Researcher: The site on AoxD is a patch of helix and loop, with small hydrophobic side chains and prolines set among polar groups. A minibinder has to cover the greasy parts without leaving the polar ones short of partners.

The target sequence is: MKYAIAICIFSLSFSASAAADANKAKGIAVKSACMACHGTNNKIVGPGFNEIANKYKGNKTAVSTLVKKIKVGGSGVWGTTPMPPNNLSEADAKLVVEWILAGAK

The starting binder is: SIEEAEELWQQEAKRLFDDFQRELKRYLKERGLPDAALEERLIEAFIETLIRMHREFRRILEEAEAQ

Modeller: The structures and the effects on binding are all computed, not measured. In the starting model, the binder's first helix lays W9, Q10, K14 and F17 across target A36, G39, I44, V45 and T81. Its second helix runs from target P82 and P84 to V30. Each round tests a substitution on the current lead, the best design so far.

Researcher: Does R55F, in the binder's second helix, weaken or strengthen binding?

Modeller: It weakens predicted binding severely. Binder R55 hydrogen-bonds to the backbone of target K31 and rests against A33. Phenylalanine cannot make that bond, and its rigid ring may fit poorly. The variant has no reliable placement on the target, so the starting design remains the lead.

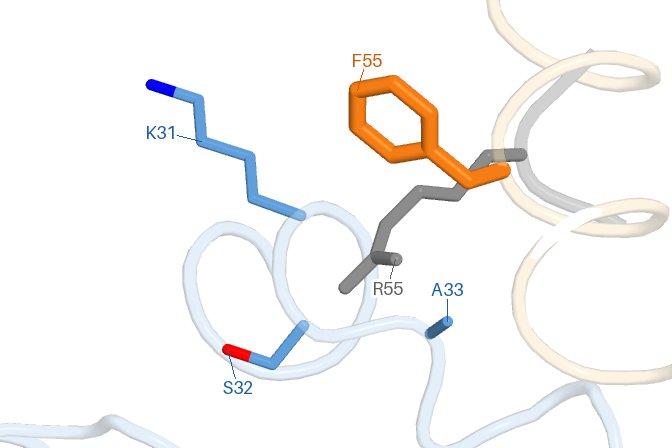
R55F beside target K31, S32 and A33, with the old side chain gray, the new one orange and the target's residues blue. Throughout, dashed lines are the polar contacts of just the one model drawn; the text goes by what most predictions agree on, which may be fewer bonds.

Researcher: How does predicted affinity change with E44M, in the same helix?

Modeller: It rises. The binder's glutamate touches target P82, while methionine reaches both P82 and P84. Proline rings offer a nonpolar surface, which probably suits a flexible hydrophobic chain better than a carboxylate. E44M is carried forward.

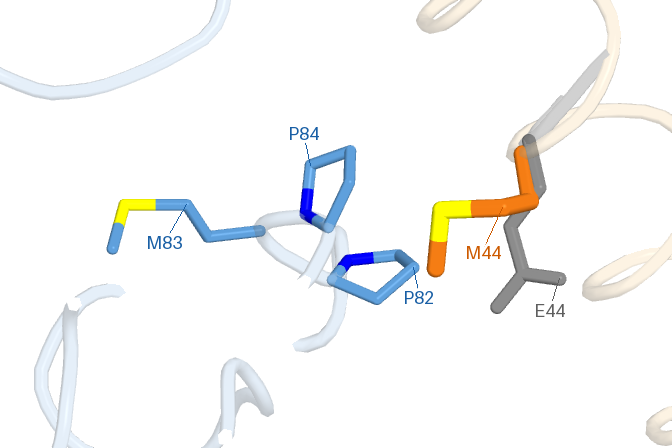
E44M with target P82, M83 and P84.

Researcher: Is binding preserved, improved or reduced by K14A, in the first helix?

Modeller: Preserved, in the prediction. Alanine still meets target I44, as lysine does, so the long charged chain seems dispensable. Elsewhere, the bond from binder R55 to target K31 drops out at no evident cost. With no gain, the lead keeps K14.

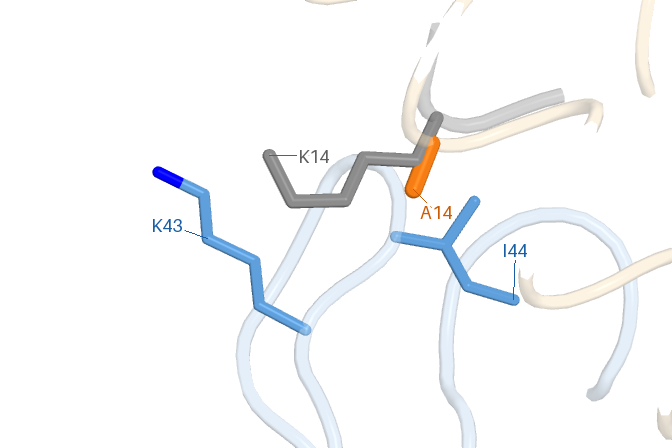
K14A with target K43 and I44.

Researcher: Is R58Q likely to gain or lose affinity?

Modeller: It is predicted to lose affinity. Binder R58, late in the second helix, lies against target V30, whereas glutamine finds no lasting contact. The shorter chain may simply fail to reach the valine. R58 stays.

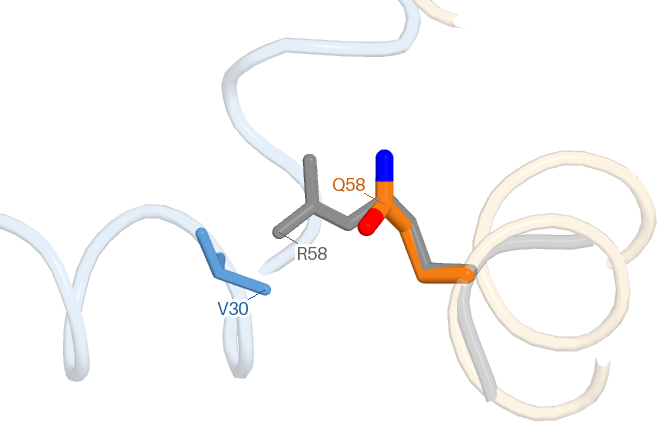
R58Q with target V30.

Researcher: Does K14W hold the target more firmly than the current lead does?

Modeller: No, far less firmly in the model. Tryptophan keeps the binder's contact with target I44 and adds K43, so the contacts don't explain the loss. Since alanine is tolerated here, the bulky ring may be hard to accommodate. K14 stays.

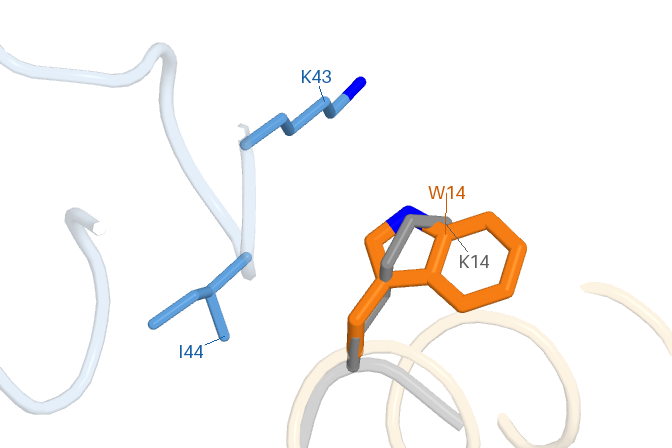
K14W with target K43 and I44.

Researcher: Does Q10M, a turn earlier in that helix, improve binding?

Modeller: No, it is a large predicted regression. Binder Q10 sits against target G39 and I44, and with methionine the complex no longer settles into a trustworthy arrangement. The side chains are similar in size, which suggests that this loop needs a polar tip next to it. The substitution is dropped.

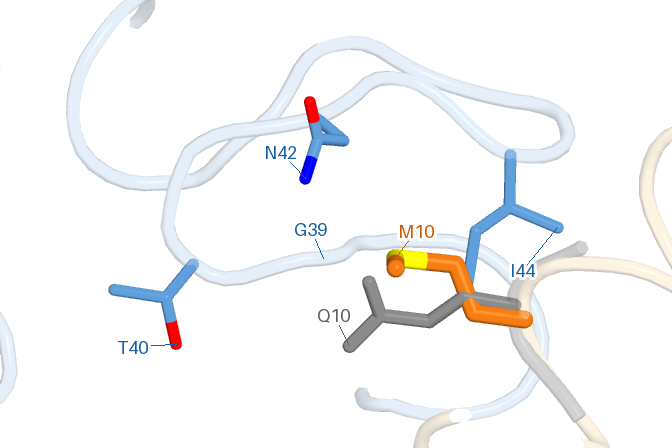
Q10M with target G39, T40, N42 and I44.

Researcher: Does M44P weaken or strengthen binding?

Modeller: It weakens predicted binding. Proline only grazes target P82, where the binder's methionine covers P82 and P84. Other contacts of the current lead also vanish: binder E40 against P82, and the hydrogen bonds from binder Q21 to target T81 and from R55 to K31. Proline lacks the backbone NH that a helix relies on, so distortion could explain the wider damage. M44 stays.

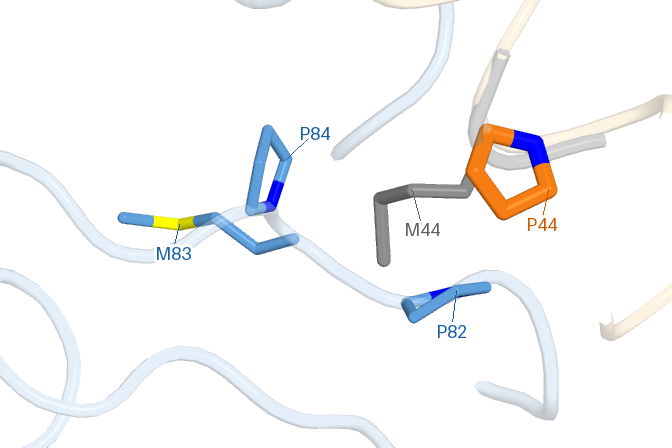
M44P with target P82, M83 and P84.

Researcher: What does R55E do to predicted affinity?

Modeller: It falls. Glutamate loses the binder's bond to the backbone of target K31 and only brushes A33. It is shorter than arginine and cannot donate a hydrogen bond to a carbonyl, and either difference could matter. R55 stays.

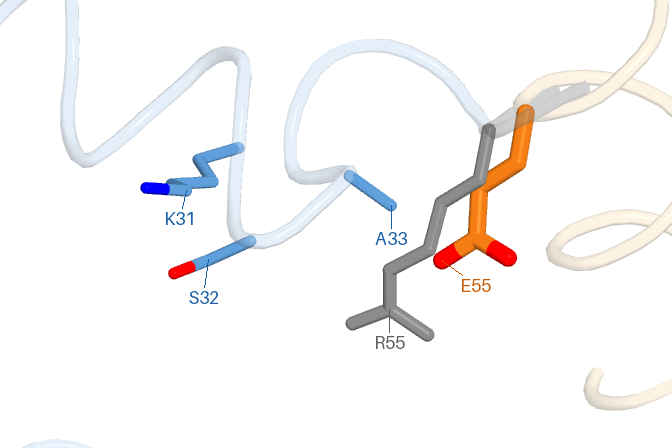
R55E with target K31, S32 and A33.

Researcher: Is binding preserved, improved or reduced with F17H?

Modeller: The prediction is reduced binding. F17, in the binder's first helix, spans target V45 and T81, but histidine keeps only V45. Its smaller, more polar ring probably covers this surface less well. F17 stays.

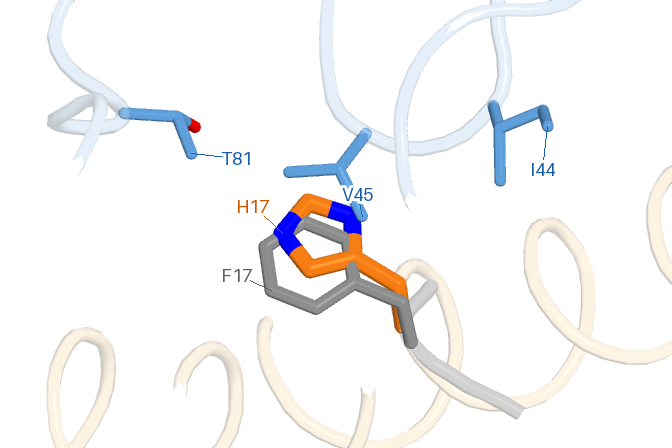
F17H with target I44, V45 and T81.

Researcher: Is F17I likely to gain or lose affinity?

Modeller: It is expected to lose a great deal. The phenylalanine's bridge between target V45 and T81 gives way to a model with no dependable binding position. Isoleucine is hydrophobic but short and branched, so together with histidine it suggests that the reach and flat shape of the ring matter. The lead is unchanged.

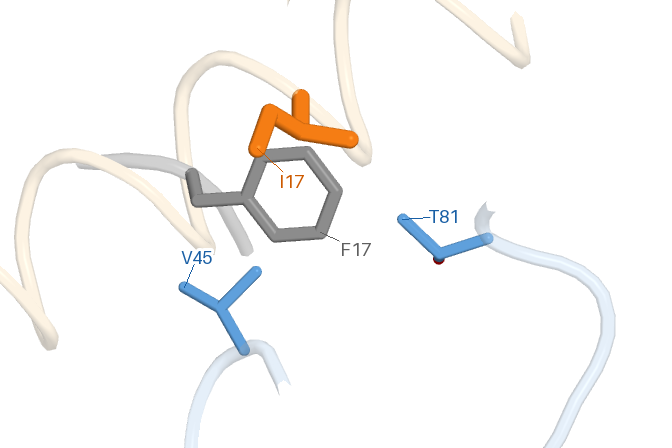
F17I with target V45 and T81.

Researcher: Compared with the current lead, is the target held more firmly with Q10E?

Modeller: Yes, more firmly, as modelled. Glutamine touches target G39 and I44, while glutamate keeps I44 and hydrogen-bonds to N42. A carboxylate is a good acceptor, and a preference for polar groups here would also explain the methionine result. Q10E joins E44M in the lead.

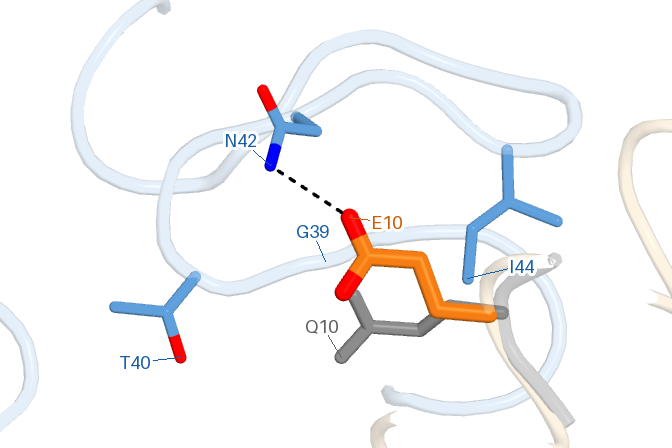
Q10E with target G39, T40, N42 and I44.

Researcher: Is E48F, in the second helix, an improvement?

Modeller: No, predicted binding is neither better nor worse. Both glutamate and phenylalanine lean on target P84, and the ring finds no new partner. Binder M44 and I47 already meet that proline, so extra hydrophobic surface may have little to add. E48 stays.

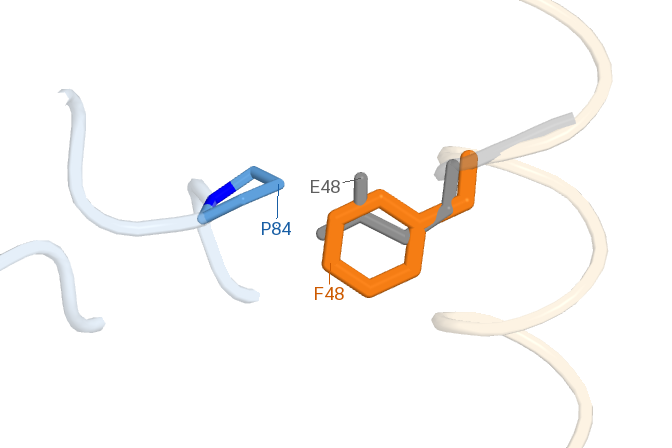
E48F with target P84.

Researcher: Does R58T weaken or strengthen binding?

Modeller: It weakens binding in the prediction. The binder's contact with target V30 is lost, and threonine makes no stable replacement. As with glutamine, lack of reach is a plausible cause, though both also remove the positive charge. R58 stays.

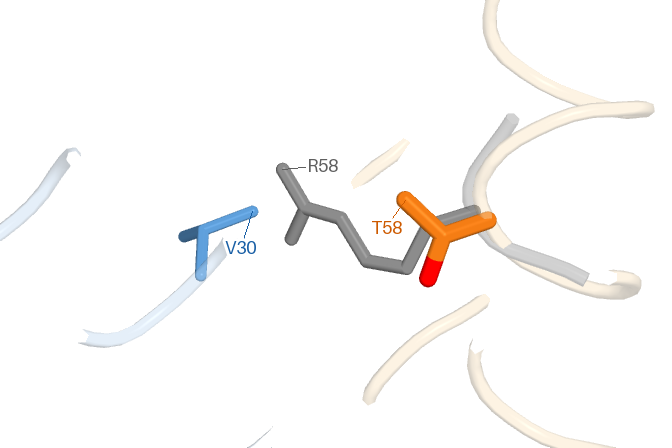
R58T with target V30.

Researcher: How does predicted affinity respond to A13I, in the first helix?

Modeller: It holds steady. The binder's alanine skims target A36 and I44, while isoleucine makes fuller contact with I44. That residue is already flanked by binder E10 and K14, which may be why more coverage brings no benefit. A13 stays.

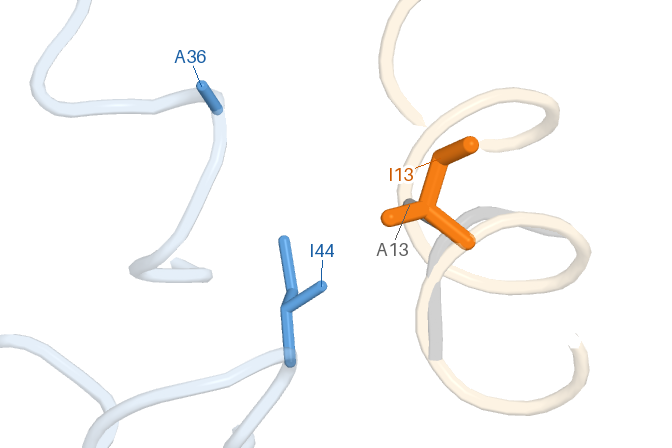
A13I with target A36 and I44.

Researcher: Does R55H preserve, improve or reduce binding?

Modeller: It reduces predicted binding. Histidine makes only glancing contact with target K31, without arginine's backbone bond or its contact with A33. Every replacement tried at this binder position is shorter and fares worse. Because K14A loses the same bond harmlessly, I infer that arginine's reach and fit count too, and perhaps its charge. R55 stays.

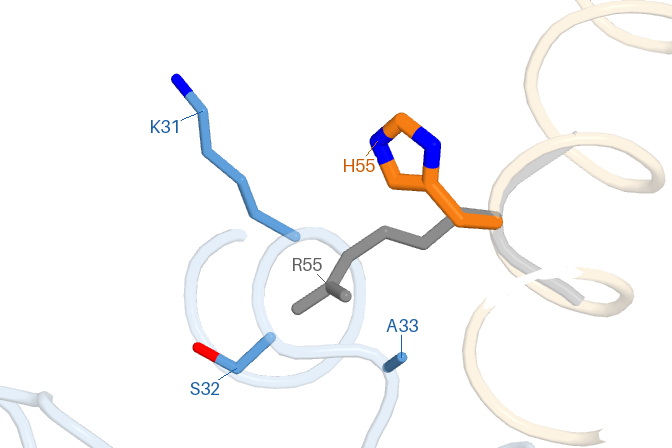
R55H with target K31, S32 and A33.

Researcher: Is E6A likely to gain or lose affinity?

Modeller: Neither; predicted affinity holds. E6, early in the binder's first helix, is only just in reach of target M35, and alanine has no consistent contact. So marginal a touch apparently contributes little. The lead keeps E6.

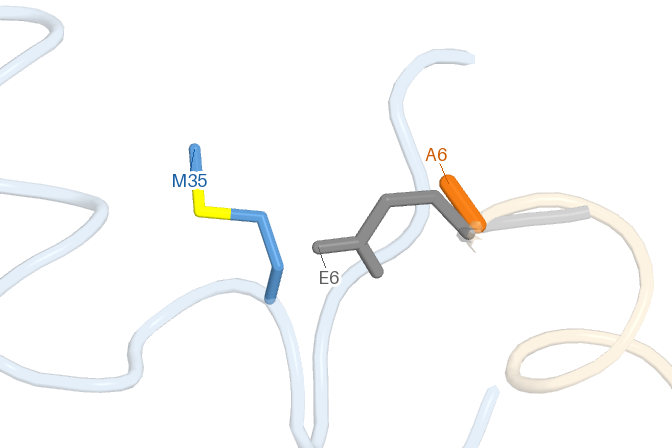
E6A with target M35.

Researcher: Does I51M, in the second helix, bind more firmly than the current lead?

Modeller: Yes, it is predicted to bind more firmly. The binder's isoleucine hovers near target A33, A36 and P84, touching each lightly, whereas methionine settles against A33. Its longer, unbranched chain can probably bend into a closer fit. I51M is carried forward.

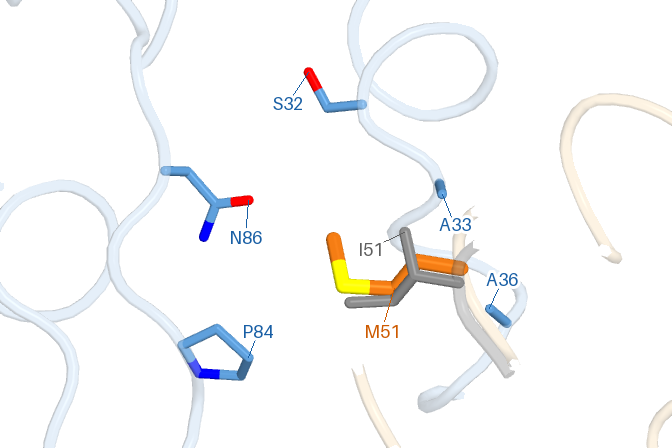
I51M with target S32, A33, A36, P84 and N86.

Researcher: Which design is best overall?

Modeller: The one combining Q10E, E44M and I51M, which has a confidently modelled interface and far better predicted binding than the start. In this model, binder E10 lies against target G39 and I44 without the bond to N42, so that bond is an uncertain explanation for its benefit.

The final sequence is: SIEEAEELWEQEAKRLFDDFQRELKRYLKERGLPDAALEERLIMAFIETLMRMHREFRRILEEAEAQ

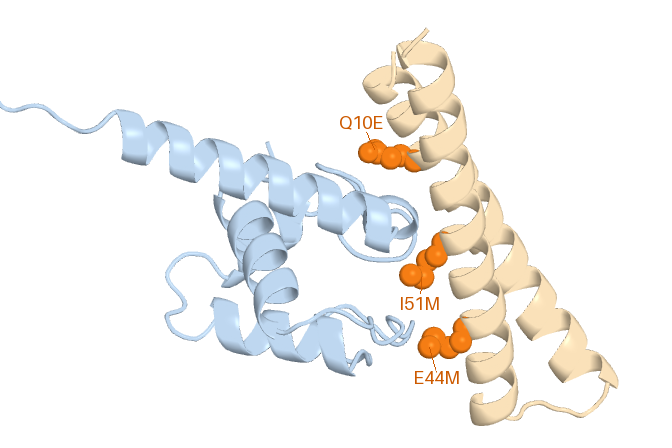
The whole final complex, with the target pale blue, the binder pale orange and the side chains that differ from the start as orange spheres.

Researcher: What does this target want from a binder?

Modeller: The predictions favor flexible hydrophobic chains on its small nonpolar residues: methionine at binder position 44 over target P82 and P84, and at 51 against A33. They favor phenylalanine at 17 across target V45 and T81, and a polar residue at 10 beside the G39 to I44 loop, with glutamate the best tried. At 55 and 58 they favor arginine, long enough to reach target K31, A33 and V30.

Binder W9 on target A36, Q21 on T81, E40 on P82, I47 on V45 and P84, and H54 on M35 and A36 complete the modelled interface, though no round tests them. Binder positions 6, 13 and 48 tolerate the substitutions tried without gaining, as does 14 with alanine.

The predictions argue against shortening either arginine, swapping the ring at 17 for a smaller or branched side chain, and placing methionine at 10, tryptophan at 14 or proline in the helix at 44. Added hydrophobic bulk is no benefit in itself, and seems to help only where it improves the fit.